Target, the bacterial UPF0301 protein Rmet_2743: MATSEAPINLTNQFLIAMPGMADPTFSGSVVYLCEHNERGALGLVINRPIDIDMATLFDKIDLKLEIQPVAHQPVYFGGPVQTERGFVLHDPVGIYVSSLAVPGGLEMTTSKDVLEAVANGSGPHRFLLTLGYAGWGAGQLEDELSRNGWLTVQADPEIIFSVPPEERFAAAIRLLGIDISMLSGDAGHA

Starting design, a 64-residue minibinder: QRDAFFFLDLSEFKDAEELYAFLIKQFEELKEAGEIKNEEDYERFLFPFYIFLKMFEKLMEQEQ

Folding the sequences together gives this model.
């Protein structure tokens, strides 16, 4: 086994929870990593809608939603940390007050202006809104990887924005060139 | 007030010291409420502060 001296940087990748993932919070989850470095990581779960849609959320934050197709889009569980705070993952990048541009062309925005733009039809072409996030401290994600808690793969924006949420786990697995049935016991499904 | 908690609008802060003080206050409130159950979890809550400060630096550069 070759030893790598280069630090691992998984920014803009998916983390796919392995079947034996010890933390039940992340069972069955796909996480998009907005930032990963030696100090830690921040990610958003992208495949777990909650029982709130955009229309309901906009009513709660006193924004008038003028675009009907958006009204029915789900809001997502982004992770267990600060579940009352909203995070908008979107493309293209825009001019929003509080944003983190992620290498690869996506942007995470936390300011109200992105939602005001969505509400009036001038917002990003594609977006996913989460409540909460997943966080890792220094070395923590690396430890979980070394214990086979996650598979990793370069993110595909189509999986984030176009694939139905219930299909995203399997779609992410397929990016690795494997079938989901190979993870749950192959050969015969007998 | 609720809008400020749900959204993090970094333009509302005059400098990084003010933003950091706000973030530390939020962290202490979470500790007091029992939402942070052990020291291992401190870093999970603190790493996003680094991200928010990084975003703030970018915002300040654009305003110059």
């Amino acid at each position: 086994m070759a030893t790598s001296e280069a630090p691992i940087n998984l920014t803009n990748q998916f983390l796919i929870a392995m079947p034996g993932m010890a933390d039940p919070t992340f069972s069955g989850s796909v996480v998009y990593l907005c930032e990963h470095n030696e100090r830690g990581a921040l990610g958003l779960v992208i495949n777990r809608p909650i029982d709130i849609d955009m229309a309901t959320l906009f009513d709660k934050i006193d924004l008038k939603l003028e675009i009907q197709p958006v009204a029915h889009q789900p809001v997502y569980f982004g992770g267990p940390v600060q579940t009352e705070r909203g995070f908008v993952l979107h493309d293209p990048v825009g001019i929003y007050v509080s944003s983190l541009a992620v290498p690869g062309g996506l942007e995470m925005t936390t300011s109200k202006d992105v939602l005001e733009a969505v509400a009036n039809g001038s917002g990003p072409h594609r977006f996913l809104l989460t409540l909460g996030y997943a966080g890792w401290g220094a070395g923590q994600l690396e430890d979980e990887l070394s214990r086979n808690g996650w598979l990793t793969v370069q993110a595909d924006p189509e999986i984030i924005f176009s694939v139905p949420p219930e299909e995203r786990f399997a779609a992410a697995i397929r990016l690795l060139g494997i079938d989901i049935s190979m993870l749950s016991g192959d050969a015969g499904h007998a | 007030q609720r809008d400020a908690f749900f959204f993090l609008d970094l333009s509302e802060f005059k400098d990084a010291e003010e933003l950091y003080a706000f973030l530390i206050k939020q962290f202490e409130e979470l500790k007091e409420a029992g939402e942070i159950k052990n020291e291992e979890d401190y870093e999970r809550f603190l790493f996003p502060f680094y991200i928010f400060l990084k975003m703030f630096e970018k915002l300040m550069e654009q305003e110059q």

In the starting model, a short binder strand paired with target Gly86 and Thr110. The binder's second helix ran across a largely hydrophobic patch that included target Leu42, Val81 and Tyr133, while its first helix reached target Arg85. Every structure and effect reported here was computed, not measured.

## Trial 1: L10Y + P48M

Binder Leu10, just past the strand, touched target Ser98, and Pro48 in the second helix rested on target Leu42 and Tyr133. Predicted affinity decreased, and the starting design remained the current lead. The variant could not be placed reliably on the target, so neither substitution could be singled out.

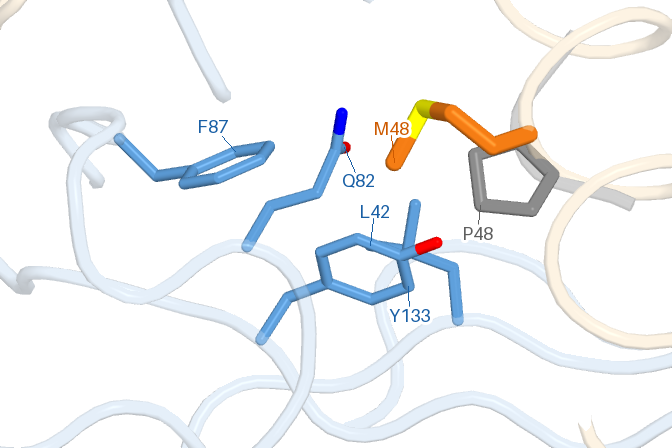
P48M near target Leu42, Phe87 and Tyr133, with the old side chain gray, the new one orange and target residues blue. Only one of the repeated predictions is pictured each time, with dashes for its possible hydrogen bonds; the text counts only contacts that most of the models share.

## Trial 2: K58R

Lys58, late in the binder's second helix, had no consistent target contact. Arginine left predicted affinity about level and was not kept. It formed a salt bridge with target Glu107, which perhaps gained little because solvent competes for charges at an interface edge.

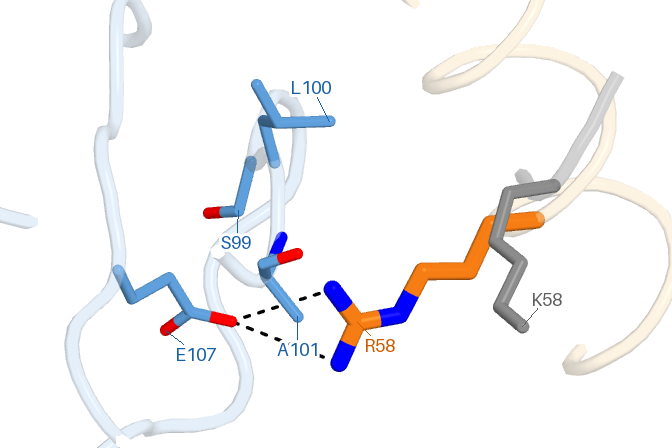
K58R with target Ser99, Ala101 and Glu107.

## Trial 3: L30Y

Leu30 in the binder's first helix only grazed target Gln82. Predicted affinity rose, and this variant became the current lead. Tyrosine lay against target Gln82 and Glu84 and hydrogen-bonded to the latter. Its longer reach and hydroxyl probably suited this polar loop.

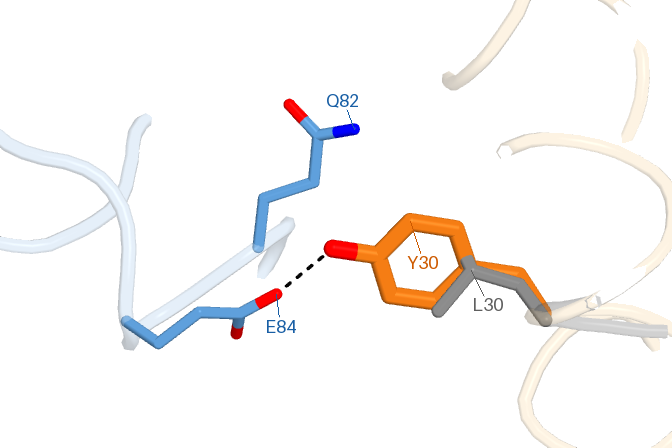
L30Y beside target Gln82 and Glu84.

## Trial 4: F52M

Binder Phe52, in the second helix, sat against target Phe87. Methionine was predicted to destabilize the complex and was dropped. It merely brushed target Arg85, suggesting that a flexible chain filled the space less well than a flat ring.

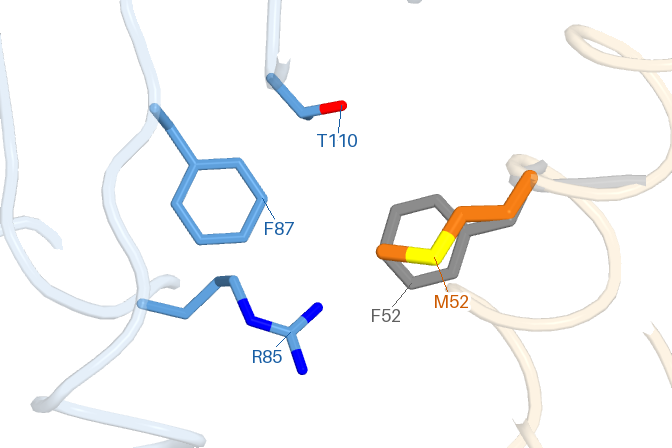
F52M with target Arg85, Phe87 and Thr110.

## Trial 5: K58S

In the current lead, binder Lys58 skimmed target Ser99, Ala101 and Glu107. Predicted affinity hardly moved with serine, and lysine stayed. The short side chain made no lasting contact, implying that lysine had contributed little.

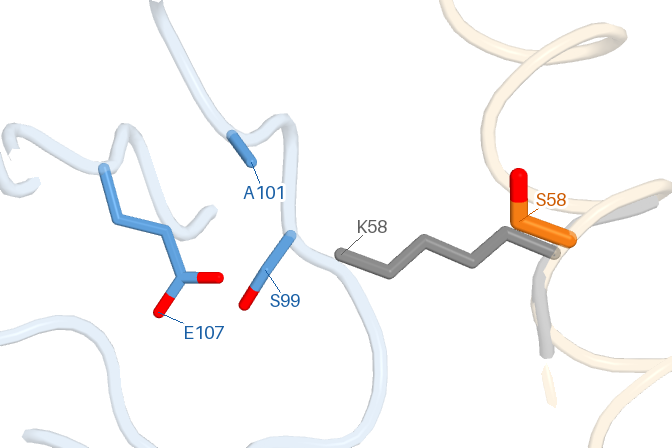
K58S near target Ser99, Ala101 and Glu107.

## Trial 6: F45L

Phe45 in the binder's second helix leaned on target Val81. Predicted affinity fell, so phenylalanine was retained. Leucine touched target Gln82 instead, and was probably too small to cover the hydrophobic valine as the ring had.

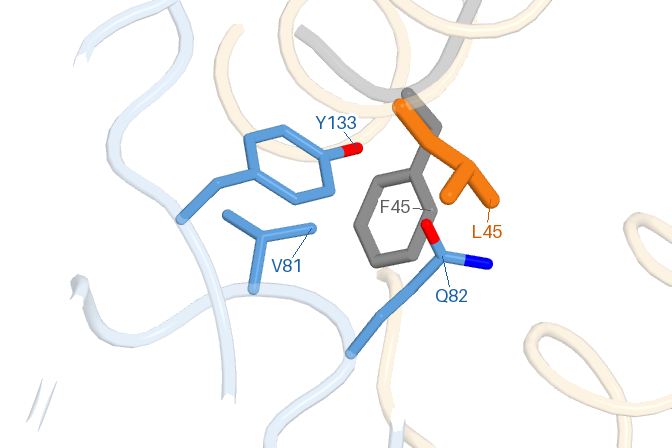
F45L with target Val81, Gln82 and Tyr133.

## Trial 7: F6Q

In the current lead, binder Phe6 lay against target Glu84 and made backbone hydrogen bonds with Glu84 and Gly86. Glutamine was predicted to stabilize the complex and was carried forward. It kept the same contacts, while binder Leu59 lost target Val97, so the contacts did not explain the gain. A polar side chain may simply have been better suited to a charged neighbor.

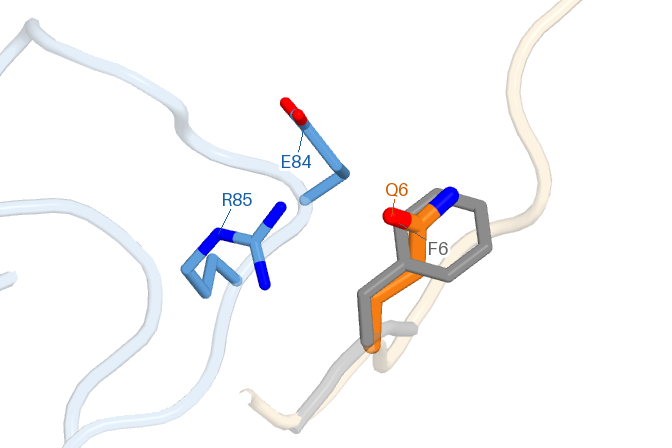
F6Q beside target Glu84 and Arg85.

## Trial 8: D3Q + F47L + K58E

Binder Asp3 lightly touched target Glu84, and Lys58 skimmed target Ser99, Ala101 and Glu107. Phe47, in the second helix, was nestled among target Glu35, Asn37, Arg39, Gly40, Ala41 and Leu42. Predicted affinity decreased, and none of the three was kept.

Leu47 reached only target Gly40, Ala41 and Leu42. Gln3 had no persistent partner, and Glu58 just grazed target Ser99. The reduced packing at position 47 was a plausible cause, though the combination could not isolate it.

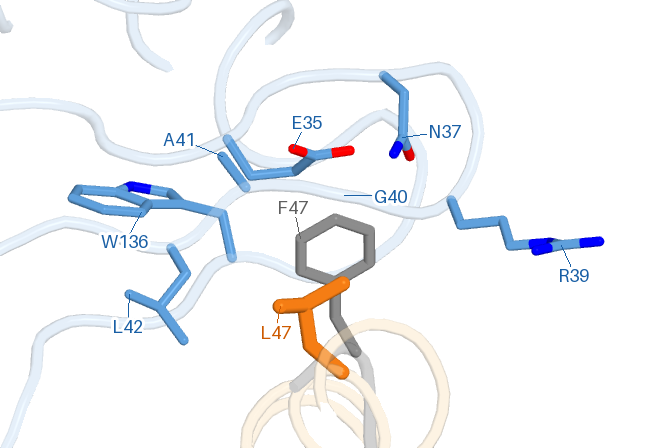
F47L among target Glu35, Asn37, Arg39, Gly40, Ala41 and Leu42.

## Trial 9: F45Y

Binder Phe45 now contacted both target Val81 and Gln82. Tyrosine made no appreciable difference to predicted affinity and was not adopted. It preserved both contacts. Together with the leucine result, this suggested that the ring mattered and a hydroxyl was merely tolerated.

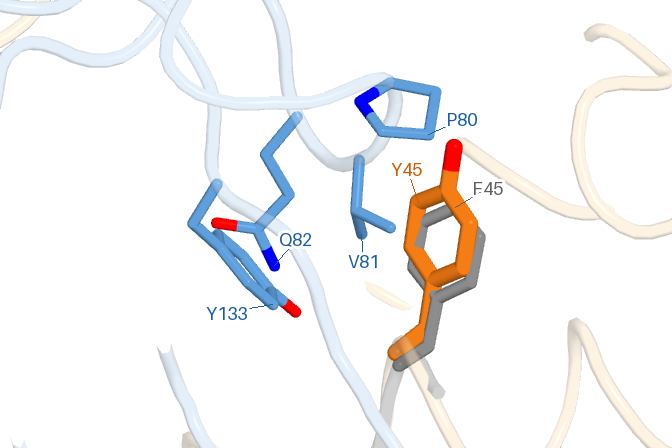
F45Y with target Val81, Gln82 and Tyr133.

## Trial 10: A4I + L8I + L10K

Binder Ala4 brushed target Glu84, the backbone of Leu8 hydrogen-bonded to target Ser98, Thr110 and Ser111, and Leu10 contacted target Ser98. Predicted affinity fell sharply, and the set was discarded. No dependable binding arrangement emerged. Changes in and around the strand may have disturbed its pairing. Trial 1 had also replaced Leu10 and lost a reliable placement, but neither trial changed that residue alone.

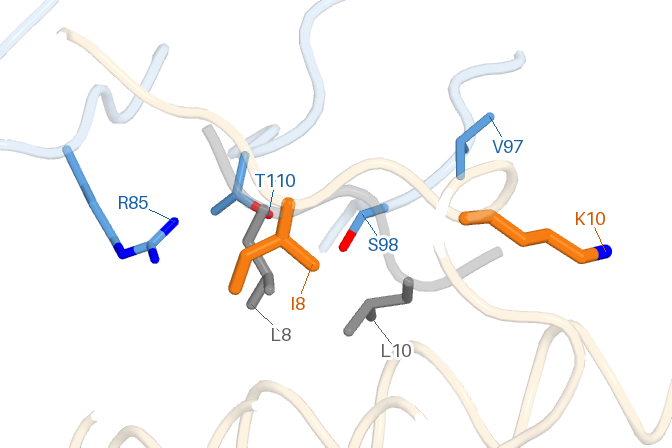
L8I and L10K with target Arg85, Val97, Ser98 and Thr110.

## Trial 11: F47I

Binder Phe47 occupied the pocket formed by target Glu35, Asn37 and Arg39 through Leu42. With isoleucine as the only change, predicted affinity decreased, and the current lead stood. Of the original partners, just target Gly40 remained. Hydrophobicity alone was apparently insufficient, as a branched chain could not span the surface that the ring had covered.

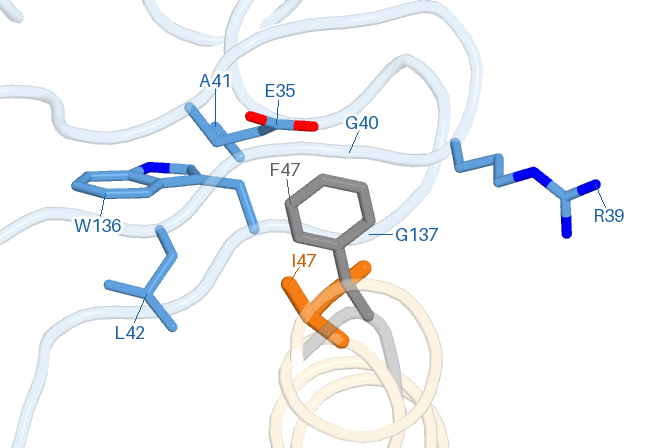
F47I with target Glu35, Arg39, Gly40, Ala41 and Leu42.

## Trial 12: F47N

The same binder phenylalanine, in its pocket around target Gly40 and Leu42, was changed to asparagine. This was predicted to destabilize the complex and was set aside. Asn47 touched only target Gly137, and the binder strand's contacts also shifted. Like leucine and isoleucine, asparagine probably lacked the breadth to fill the pocket.

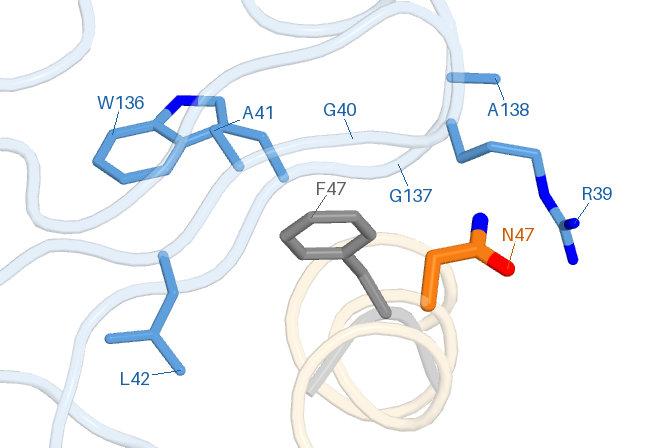
F47N with target Arg39, Gly40, Leu42 and Gly137.

## Trial 13: R44I + P48L

In the binder's second helix, Arg44 lay against target Gly135, and Pro48 against target Leu42 and Tyr133. Predicted affinity increased, and the pair entered the current lead.

Ile44 contacted target Val81, Tyr133, Gly135 and Trp136, with a backbone hydrogen bond to Tyr133. Leu48 kept proline's partners and added target Phe87, while binder Phe52 moved from Phe87 to target Arg85 and Thr110. Fuller burial of this hydrophobic patch was the likely benefit, and removing a proline may also have steadied the helix. The two contributions could not be separated.

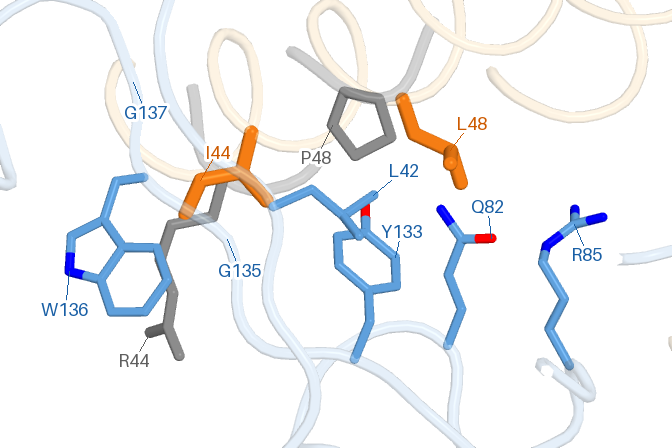
R44I and P48L with target Leu42, Tyr133, Gly135 and Trp136.

## Trial 14: L8A + S11A

Binder Leu8 made backbone hydrogen bonds to target Ser98 and Thr110, and Ser11 touched target Val97. The two alanines lowered predicted affinity and were not retained. Both kept those partners, although binder Phe7 lost target Leu129 and Tyr30 no longer lay against target Glu84. The cause was unclear, but leucine's bulk may have helped position the strand.

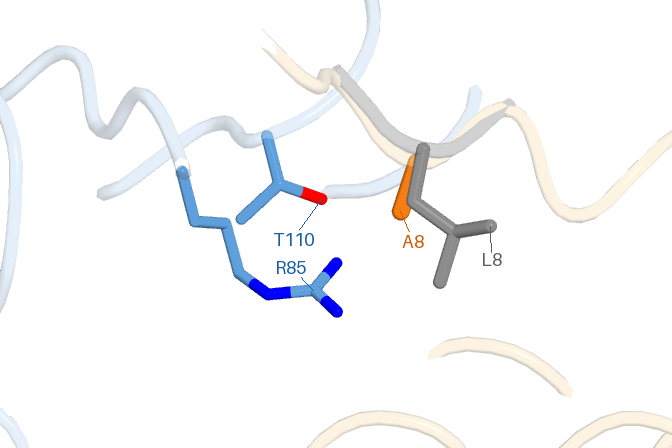
L8A with target Arg85 and Thr110.

## Trial 15: Y30L + K58R

Binder Tyr30 contacted target Gln82 and Glu84, while Lys58 was only loosely in touch with target Ala101 and Glu107. Predicted affinity was essentially unchanged, and the current lead stayed.

Leu30 gave up the hydrogen bond to target Glu84. Arg58 hydrogen-bonded to target Ser99, lay on Ala101 and formed a salt bridge with Glu107. A loss and a gain may have cancelled, although arginine alone had been neutral in trial 2.

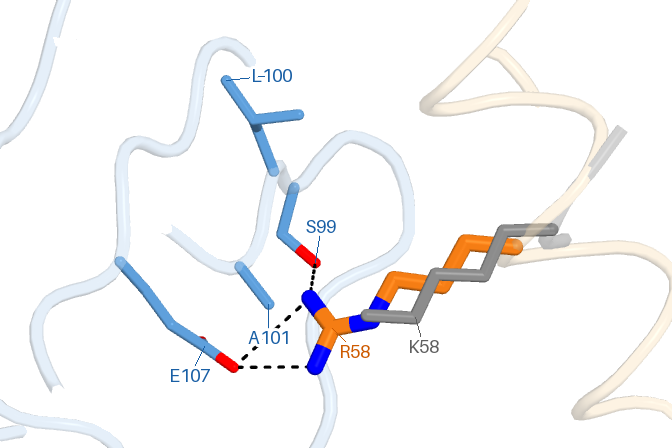
K58R with target Ser99, Leu100, Ala101 and Glu107.

## Trial 16: F5L + Q6R + K58R

Binder Phe5 sat among target Ile52, Leu57, Lys60 and Leu131. Gln6 touched target Glu84 and paired with its backbone and that of Gly86, and Lys58 grazed target Ala101 and Glu107. Together the substitutions were predicted to stabilize the complex, and all were kept.

Leu5 fitted against target Leu57, Lys60, Ile61, Glu84 and Leu131. Arg6 preserved the backbone pairing and added a salt bridge to target Glu84, despite lying near the like charge of Arg85. Arg58 again engaged target Ser99, Ala101 and Glu107. Better charge matching may have helped, but no single substitution could be credited.

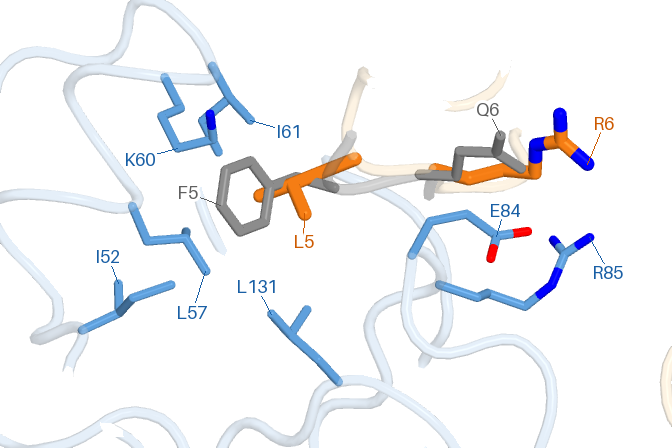
F5L and Q6R with target Leu57, Lys60, Ile61, Glu84, Arg85 and Leu131.

## The best design and the target's preferences

The best design came from trial 16. It differed from the start by F5L + F6R + L30Y + R44I + P48L + K58R, had much higher predicted affinity, and was modelled with a confident interface.

Final sequence: QRDALRFLDLSEFKDAEELYAFLIKQFEEYKEAGEIKNEEDYEIFLFLFYIFLKMFERLMEQEQ

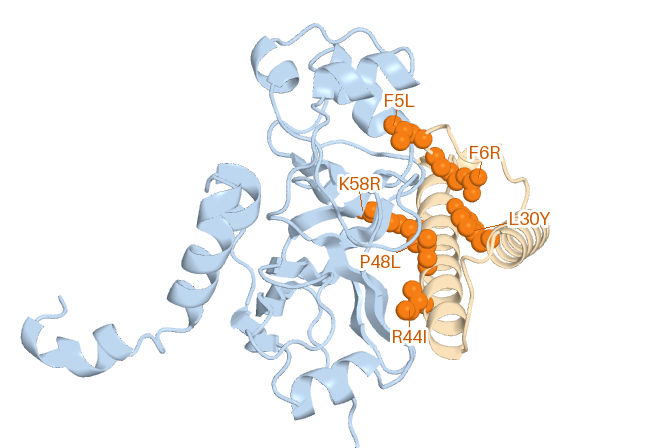
The final complex, with the target pale blue, the binder pale orange and side chains that differ from the start shown as orange spheres.

The predictions favored a binder anchored by a paired strand and a well-packed helix. The strand, binder positions 6 to 8, bonded to the backbone of target Glu84, Gly86 and Thr110. It did best with hydrophobic residues at 5, 7 and 8 and a polar or positive side chain at 6, beside target Glu84. Tyrosine at binder position 30 suited the same polar loop.

Along the second helix, the models favored phenylalanine at 47 for the pocket around target Gly40 and Leu42, an aromatic ring at 45 over target Val81, and phenylalanine at 52. Isoleucine at 44 and leucine at 48, tested only together, suited the patch around target Tyr133. Position 58 was permissive: arginine reached target Glu107 but showed no predicted benefit alone.

The predictions argued against giving up the rings at binder positions 45, 47 and 52. They also suggested caution with Leu8 and Leu10, since every combination that replaced either one lowered predicted affinity.